User: How does this antibody Fv sit on its target, an ArnR1-like winged helix-turn-helix domain-containing protein from the TACK group?

Target: MSNEFDEREYRLLEELMFSYNATSERNAVPKDSLISKISKLEFFKEKGYIMELSDGRIFLTPKGMQALLAHFS

Starting design: VH: QVHLEESGGGLVKPGGSLRLSCVASGFTFSKDAMSWIRQAPGKGLEWLSYIDKDGDTTSNADSMKGRFTISRDNARSSLYLQVHSLRVEDTAVYYCARLKKIYLTDSNLISHWGQGTLVTVSS VL: QSALTQPPSASGTPGQRVTISCSGSSSNIGGNGVHWYQQLPGTAPKLLIYSGFVRASGVPDRFSGSRSGTSASLAISGLRSEDEADYYCAAQESGTNETVFGTGTKVTVL

Structure prediction before any mutation:
């Protein structure tokens, strides 16, 4: 398993995808609307999985979506 | 490529016992919970049993209580279902199922199924 | 003990859209979402759609799913003969490790 995440990492990606379909700038969501911990946000931004807009909203990139969905493949 | 292969089915008389096996490959077996699911001929899917990744927590459907015992051997990448006191209505294809946790809801998704092994209970 | 409710059958001609409903409760679909499995004749079930709307790898985009509250729907657009199969919805029962399956829908292509 070359791309294993801990529990907190999965929840954030899952929340963006499954709760908000936050997979584009149009669907980006405010960080404070999320129930998941965001302590790993900078890690996901560095990996290119999450993008943060200038207004502070975040969304799951295509690379992040592919990484999450590979977990279920 | 994820693969689950069940075996151990066959013809058995009412009151008999069987031990079903499932050998996993293509993933780290010890990191995933597993379930057994069955399907009687021409009928729907029925969840039977669950085991967590370490074998510490198990659950059985109420209708199976006391007759079915799920276990696993992580060193052999193998899942087992011991079935006792078999009845004609236990005639079914028995499926091994790999579970992936959805952490947002603390729930399980069946990501992969084996091909099934047929158990026929008949006099 | 409980099952998610599906119509027993659905049918269409090639190219048509077929929908399959799935009805559950707050303790399963409502809390944990819903997944869909395709069972082609003589084969094991295979994951089709998960978490309401996400297609599994290799599933064509003519399959789509939606969920509202405690109910879900699977749609097959551009119906093809290879779509003839049994379709099951599923959800975990809250507070347990049980997977609750729908009653199944046989899709026939006329």
């Amino acid at each position: 398993m070359s791309n294993e995440f801990d529990e907190r990492e999965y929840r954030l990606l899952e929340e963006l995808m499954f709760s908000y379909n936050a997979t584009s700038e149009r669907n980006a969501v405010p960080k404070d609307s999320l129930i998941s911990k965001i302590s790993k946000l900078e890690f996901f931004k560095e990996k290119g999985y999450i993008m943060e807009l200038s207004d502070g909203r975040i969304f799951l990139t295509p690379k992040g979506m592919q990484a999450l969905l590979a977990h279920f493949s | 490529q994820v693969h689950l292969e069940e075996s151990g089915g066959g013809l058995v008389k009412p009151g008999g016992s069987l031990r079903l096996s499932c050998v996993a490959s293509g993933f780290t077996f010890s990191k995933d919970a597993m379930s057994w699911i069955r399907q009687a001929p021409g009928k729907g899917l029925e969840w039977l049993s669950y085991i967590d990744k370490d074998g510490d927590t198990t659950s059985n459907a109420d209708s199976m209580k006391g007759r079915f015992t799920i276990s696993r051997d992580n060193a052999r990448s193998s899942l087992y279902l011991q079935v006792h006191s078999l009845r004609v209505e236990d005639t079914a294809v028995y499926y091994c199922a790999r579970l992936k946790k959805i952490y947002l809801t603390d729930s399980n998704l069946i990501s992969h199924w084996g091909q099934g092994t047929l158990v026929t209970v008949s006099s | 003990q409980s099952a998610l409710t599906q119509p027993p059958s659905a049918s269409g001609t090639p190219g048509q859209r077929v929908t399959i409903s799935c009805s559950g409760s707050s303790s399963n679909i409502g809390g944990n979402g819903v997944h869909w499995y395709q069972q082609l004749p003589g084969t094991a079930p295979k994951l089709l759609i998960y978490s309401g709307f996400v297609r599994a790898s290799g599933v064509p985009d003519r399959f789509s799913g939606s969920r509202s509250g405690t109910s879900a729907s699977l749609a097959i657009s551009g119906l093809r003969s290879e779509d003839e199969a049994d379709y099951y919805c599923a959800a975990q029962e809250s507070g347990t490790n049980e997977t609750v399956f729908g009653t199944g829908t046989k899709v026939t292509v006329l």

Expert: All structures and outcomes here are computed, not measured. Numbering runs sequentially along each chain; HC and LC mark the binder's heavy and light chains, and unmarked residues are the target's. HC CDR-H3 lies across helical Glu7, Arg11, Glu14, Glu15, Phe18, His71 and Phe72. LC CDR-L2 and the adjoining framework cover Met17, Phe18, Asn21, Leu69 and Phe72.

User: What does the first trial, HC L104S + LC Y50N, do?

Expert: HC Leu104 touches Glu14 and Glu15, its backbone hydrogen-bonding to Glu14; LC Tyr50 covers Phe18, Leu69 and Phe72. Predicted affinity is far lower, with no reliable placement. Both replacements are smaller and more polar, probably sacrificing buried surface.

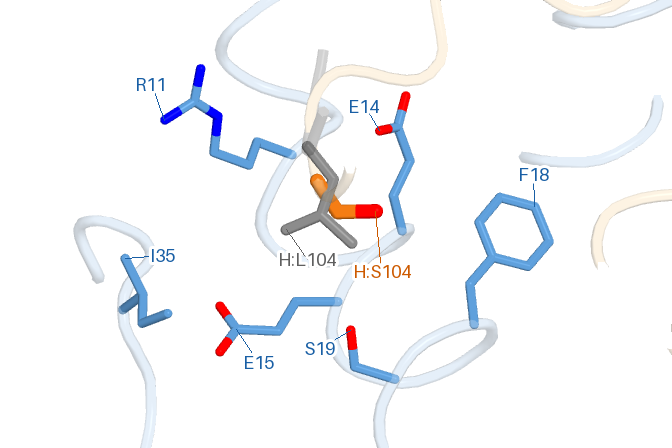
HC L104S near Glu14 and Glu15, with old side chain gray, new orange and target residues blue. In every panel, a dashed line is a polar contact in that particular model; some don't hold up in repeat predictions, and the text doesn't count them.

User: And HC K31H + HC Y103R?

Expert: HC Lys31, in CDR-H1, makes no lasting contact. HC Tyr103 rests against Glu7 and Arg11, with backbone hydrogen bonds to Arg11 and Glu14. The calculation strongly disfavors the pair. Docking becomes uncertain, perhaps because arginine is repelled by Arg11.

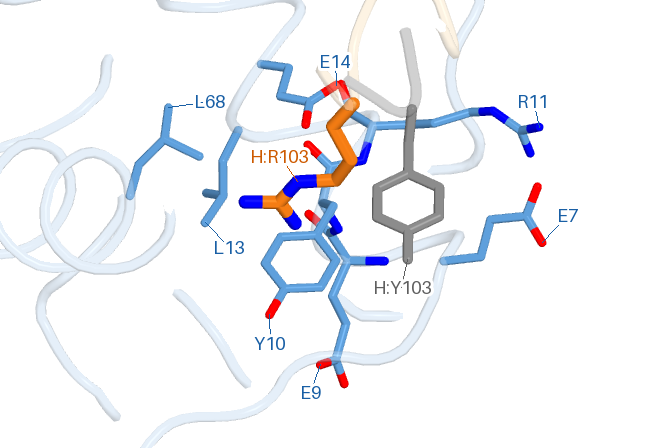
HC Y103R overlaid on the earlier pose, near Glu7, Tyr10 and Arg11.

User: What about HC L109N + HC S111V?

Expert: In CDR-H3, HC Leu109 leans on Phe72, which HC Ser111 only grazes. This is a much poorer predicted binder, lacking a dependable pose. Polar asparagine may suit the aromatic ring badly.

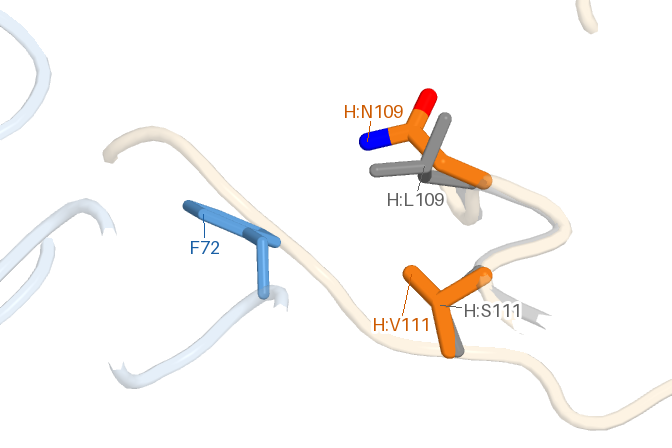
HC L109N + HC S111V overlaid on the earlier pose, beside Phe72.

User: HC I102R + LC Y50L?

Expert: HC Ile102 and LC Tyr50 both contact Phe18 and Phe72. The change is computed to be unfavorable. Both new residues still reach those rings, but LC Leu50 misses Leu69, and HC Tyr103 loses its side-chain contact with Arg11. Burying a charge between phenylalanines may be costly.

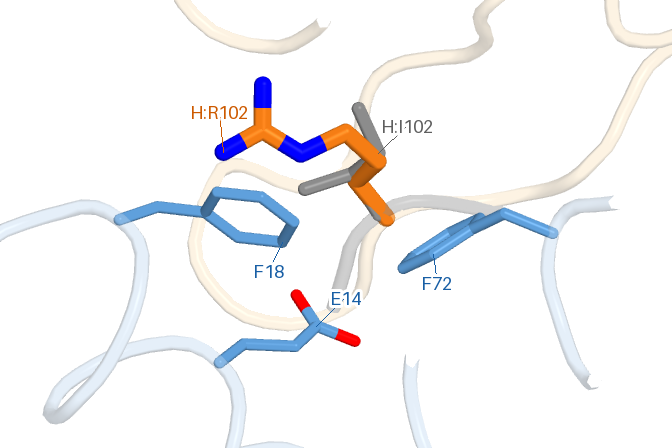
HC I102R with Glu14, Phe18 and Phe72.

User: How does LC V54F + LC N97G fare?

Expert: LC Val54 nestles against Met17 and Phe18; LC Asn97, in CDR-L3, has no regular partner. The pair is predicted to destabilize the complex greatly. No trustworthy arrangement emerges, possibly because phenylalanine overcrowds the spot.

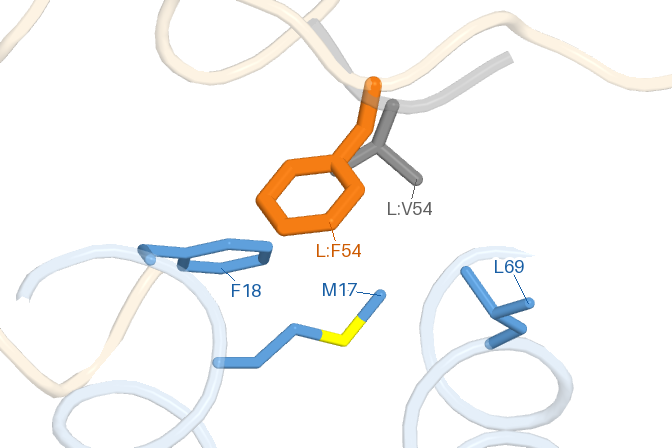
LC V54F with Met17, Phe18 and Leu69.

User: And HC F27M + HC K100V?

Expert: HC Phe27, in CDR-H1, has no persistent target contact, while HC Lys100 lies along His71 and Phe72. Predicted affinity is much lower, and the pose is unresolved. Valine may lack lysine's reach, or losing phenylalanine may unsettle CDR-H1.

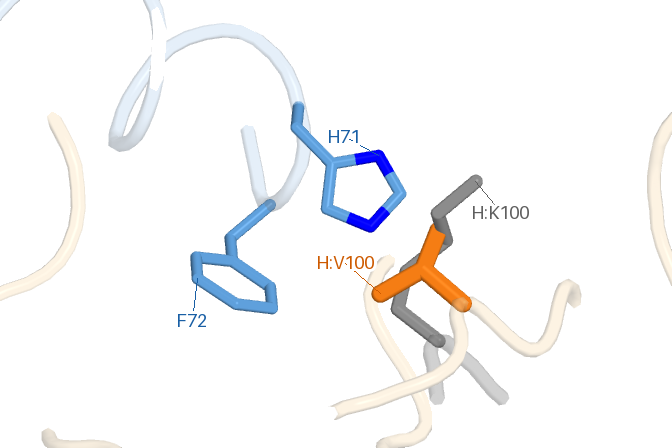
HC K100V with His71 and Phe72.

User: What happens with LC Y50I + LC F53H?

Expert: LC Tyr50 covers Phe18, Leu69 and Phe72; LC Phe53 touches Phe18 and Asn21. The result is a far better predicted binder and becomes the incumbent. LC Ile50 keeps both phenylalanines, LC His53 touches Phe18 and hydrogen-bonds to the Met17 backbone, and LC Ser57 gains a hydrogen bond to Ser73. Compact packing and added polar anchors plausibly help, though neither replacement is tested alone.

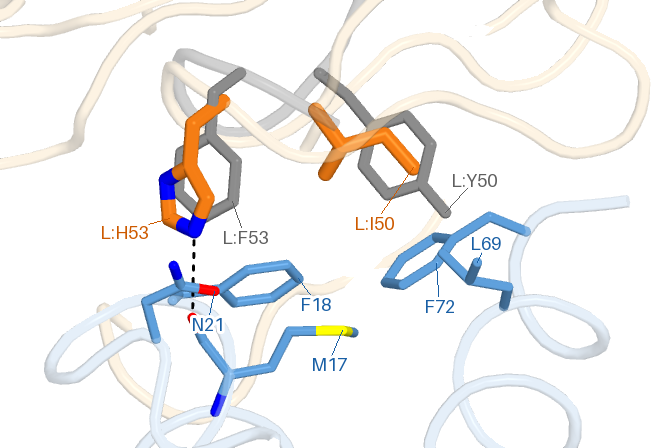
LC Y50I + LC F53H with Met17, Phe18, Asn21 and Phe72.

User: Next, HC K101Y + HC L104R?

Expert: HC Lys101 skims Glu14, His71 and Phe72. HC Leu104 now touches Ile35 besides Glu14 and Glu15. These replacements are strongly disfavored by the calculation. Tyrosine only brushes Phe72; arginine keeps the backbone bond and Glu15 but loses packing against Glu14 and Ile35, suggesting a worse fit than leucine.

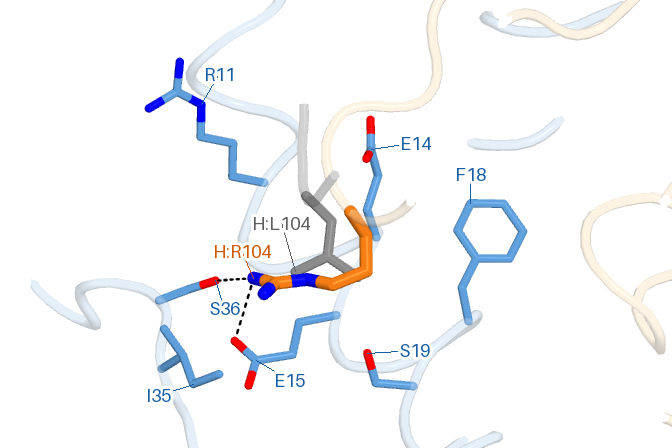
HC L104R with Glu14, Glu15 and Ile35.

User: HC K101E + HC I102V?

Expert: HC Lys101 is marginal, whereas HC Ile102 meets Phe18 and Phe72. Predicted affinity is essentially unchanged, so the incumbent stays. Valine retains both rings, and the HC Glu101 backbone bonds to His71. HC Tyr103 adds contacts with Glu14 and His71, and HC Leu104 a backbone bond to Arg11. These additions don't explain the flat result.

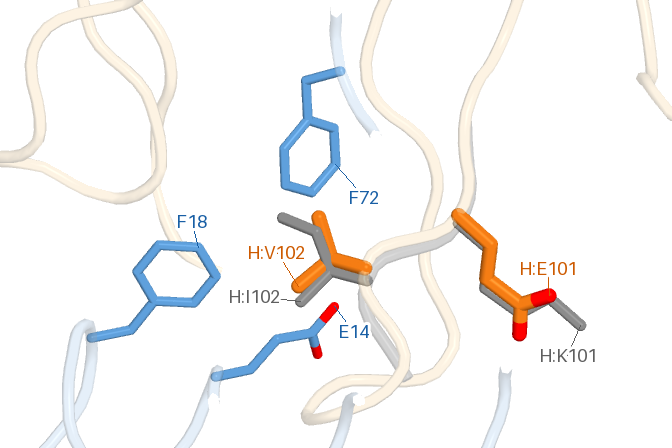
HC K101E + HC I102V with Glu14, Phe18 and Phe72.

User: What about HC L104D + HC H112T?

Expert: HC Leu104 touches Glu14, Glu15 and Ile35; HC His112, in CDR-H3, now meets Ser73. This is a poorer predicted binder. Aspartate gains a salt bridge with Arg11 and a hydrogen bond to Ser19, but loses Ile35 and approaches like-charged Glu15. Threonine loses Ser73, and LC His53 shifts its bond to the Phe18 backbone. Repulsion and lost packing may outweigh the gains.

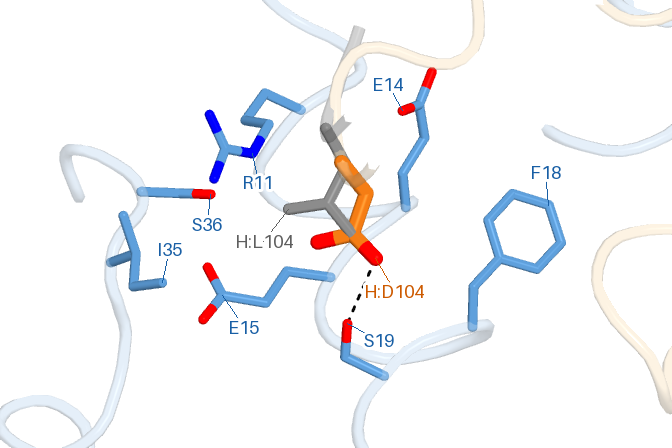
HC L104D with Arg11, Glu15, Ser19 and Ile35.

User: And HC L109I + LC V54P?

Expert: HC Leu109 contacts Phe72, and LC Val54 contacts Met17 and Phe18. The pair is predicted to stabilize the complex and is carried forward. Both positions keep their partners; HC Lys101 gains a backbone bond to His71, while LC His53 leaves Phe18. Proline may stiffen CDR-L2, or isoleucine may fit more snugly.

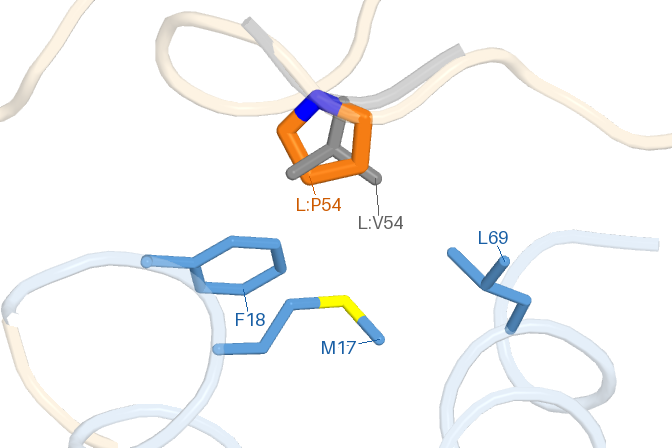
LC V54P with Met17, Phe18 and Leu69.

User: HC F27L + HC K100G?

Expert: HC Phe27 still lacks a stable partner, and HC Lys100 flanks His71 and Phe72. The change is computed to be highly unfavorable, leaving no credible pose. Glycine would remove lysine's packing, but both trials shortening it also replace HC Phe27, so the cause is ambiguous.

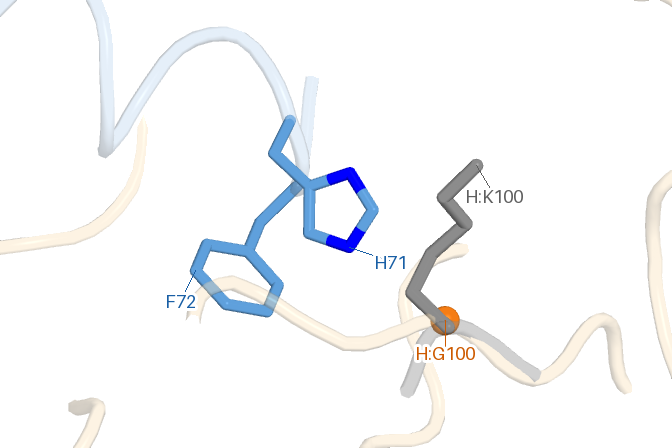
HC K100G overlaid on the earlier pose, beside His71 and Phe72.

User: How about HC Y103R + LC I50L?

Expert: HC Tyr103 now rests on Glu7 and Tyr10, keeping its backbone bonds; LC Ile50 spans Phe18 and Phe72. Predicted affinity is far lower, and placement is uncertain. Both trials with this arginine lose the pose, whereas LC Leu50 retained one earlier, so losing tyrosine is the likelier cause.

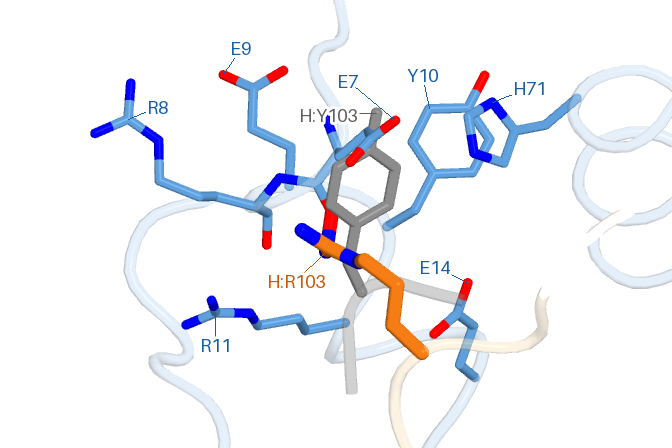
HC Y103R with Glu7, Tyr10, Arg11 and Glu14.

User: HC G26A + LC R55Q?

Expert: HC Gly26, in CDR-H1, grazes Met1, and LC Arg55, in CDR-L2, grazes Leu69. The calculation disfavors them. Alanine holds no contact, while glutamine brushes Leu69, Phe72 and Ser73. LC His53 regains Phe18, but LC Pro54 loses Met17 and Phe18, suggesting a costly loop shift.

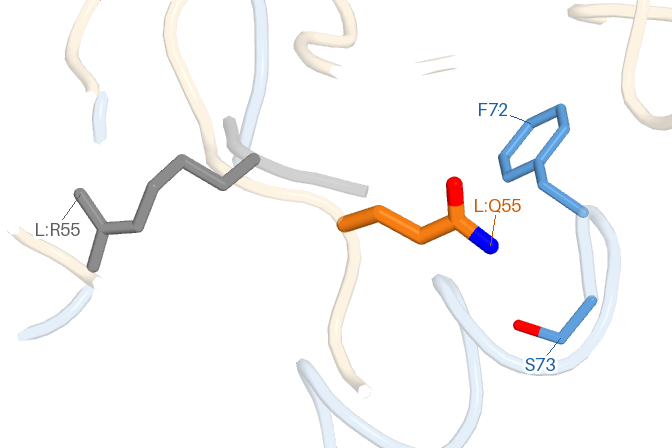
LC R55Q with Phe72 and Ser73.

User: What does HC S111V + LC S51T do?

Expert: HC Ser111 now sits against Phe72, and LC Ser51 against Phe18. Predicted affinity is about level, and the incumbent remains. Both contacts persist, so slightly larger neutral residues seem tolerated. This points to HC L109N as the likelier problem in the earlier pairing.

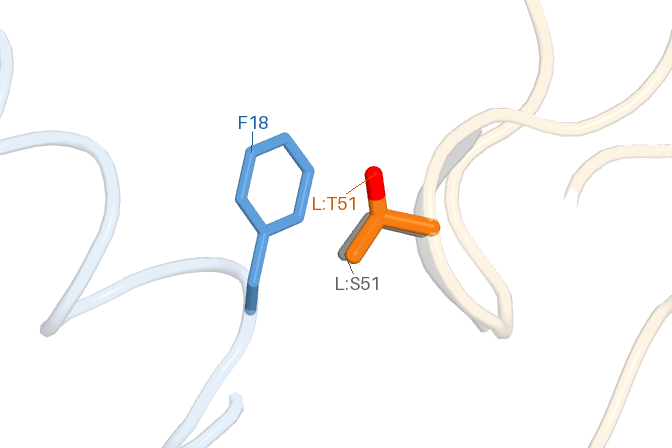
LC S51T beside Phe18.

User: And HC F27K + LC S51E?

Expert: HC Phe27 has no consistent contact; LC Ser51 touches Phe18. The pair is predicted to destabilize the complex severely. Glutamate still meets Phe18, and LC Ala56 gains Leu69, but HC Lys100 and HC Lys101 lose His71, and LC His53 trades Asn21 for Phe18. Charge against Phe18 may be unwelcome, or CDR-H1 may need its phenylalanine.

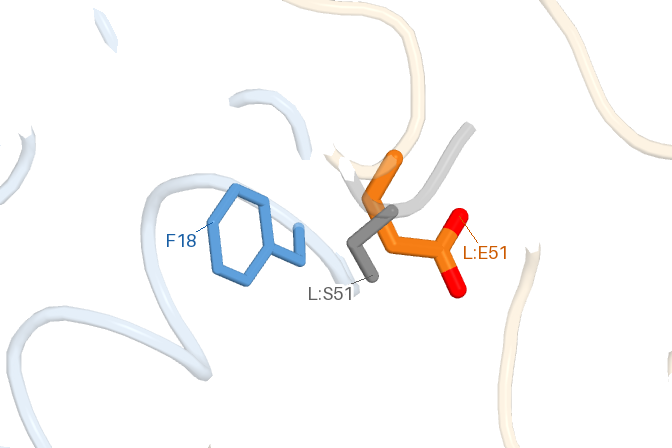
LC S51E beside Phe18.

User: Which design is best overall, and what does this target want?

Expert: The incumbent carries HC L109I + LC Y50I + LC F53H + LC V54P. Its predicted affinity is far higher than the starting design's, with a confidently modelled interface.

Final design: VH: QVHLEESGGGLVKPGGSLRLSCVASGFTFSKDAMSWIRQAPGKGLEWLSYIDKDGDTTSNADSMKGRFTISRDNARSSLYLQVHSLRVEDTAVYYCARLKKIYLTDSNIISHWGQGTLVTVSS VL: QSALTQPPSASGTPGQRVTISCSGSSSNIGGNGVHWYQQLPGTAPKLLIISGHPRASGVPDRFSGSRSGTSASLAISGLRSEDEADYYCAAQESGTNETVFGTGTKVTVL

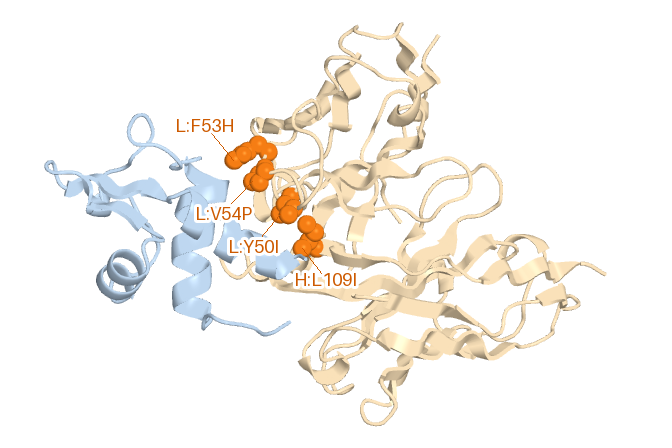
The final complex, target pale blue and binder pale orange, with changed side chains as orange spheres.

Since every trial pairs replacements, individual preferences are inferences. The predictions favor compact nonpolar side chains around Phe18 and Phe72, at HC 102, HC 109 and LC 50, with small neutral ones at HC 111 and LC 51. Near Met17 they favor LC Pro54 and a hydrogen-bonding LC His53. They also favor keeping HC Lys100 along His71, and HC Tyr103 and HC Leu104 on the charged helix, where their backbones bond to Arg11 and Glu14.

They disfavor designs with new charges against Phe18, a bulky ring at LC 54, asparagine at HC 109, arginine at HC 103, polar or charged residues at HC 104, or HC Phe27 replaced.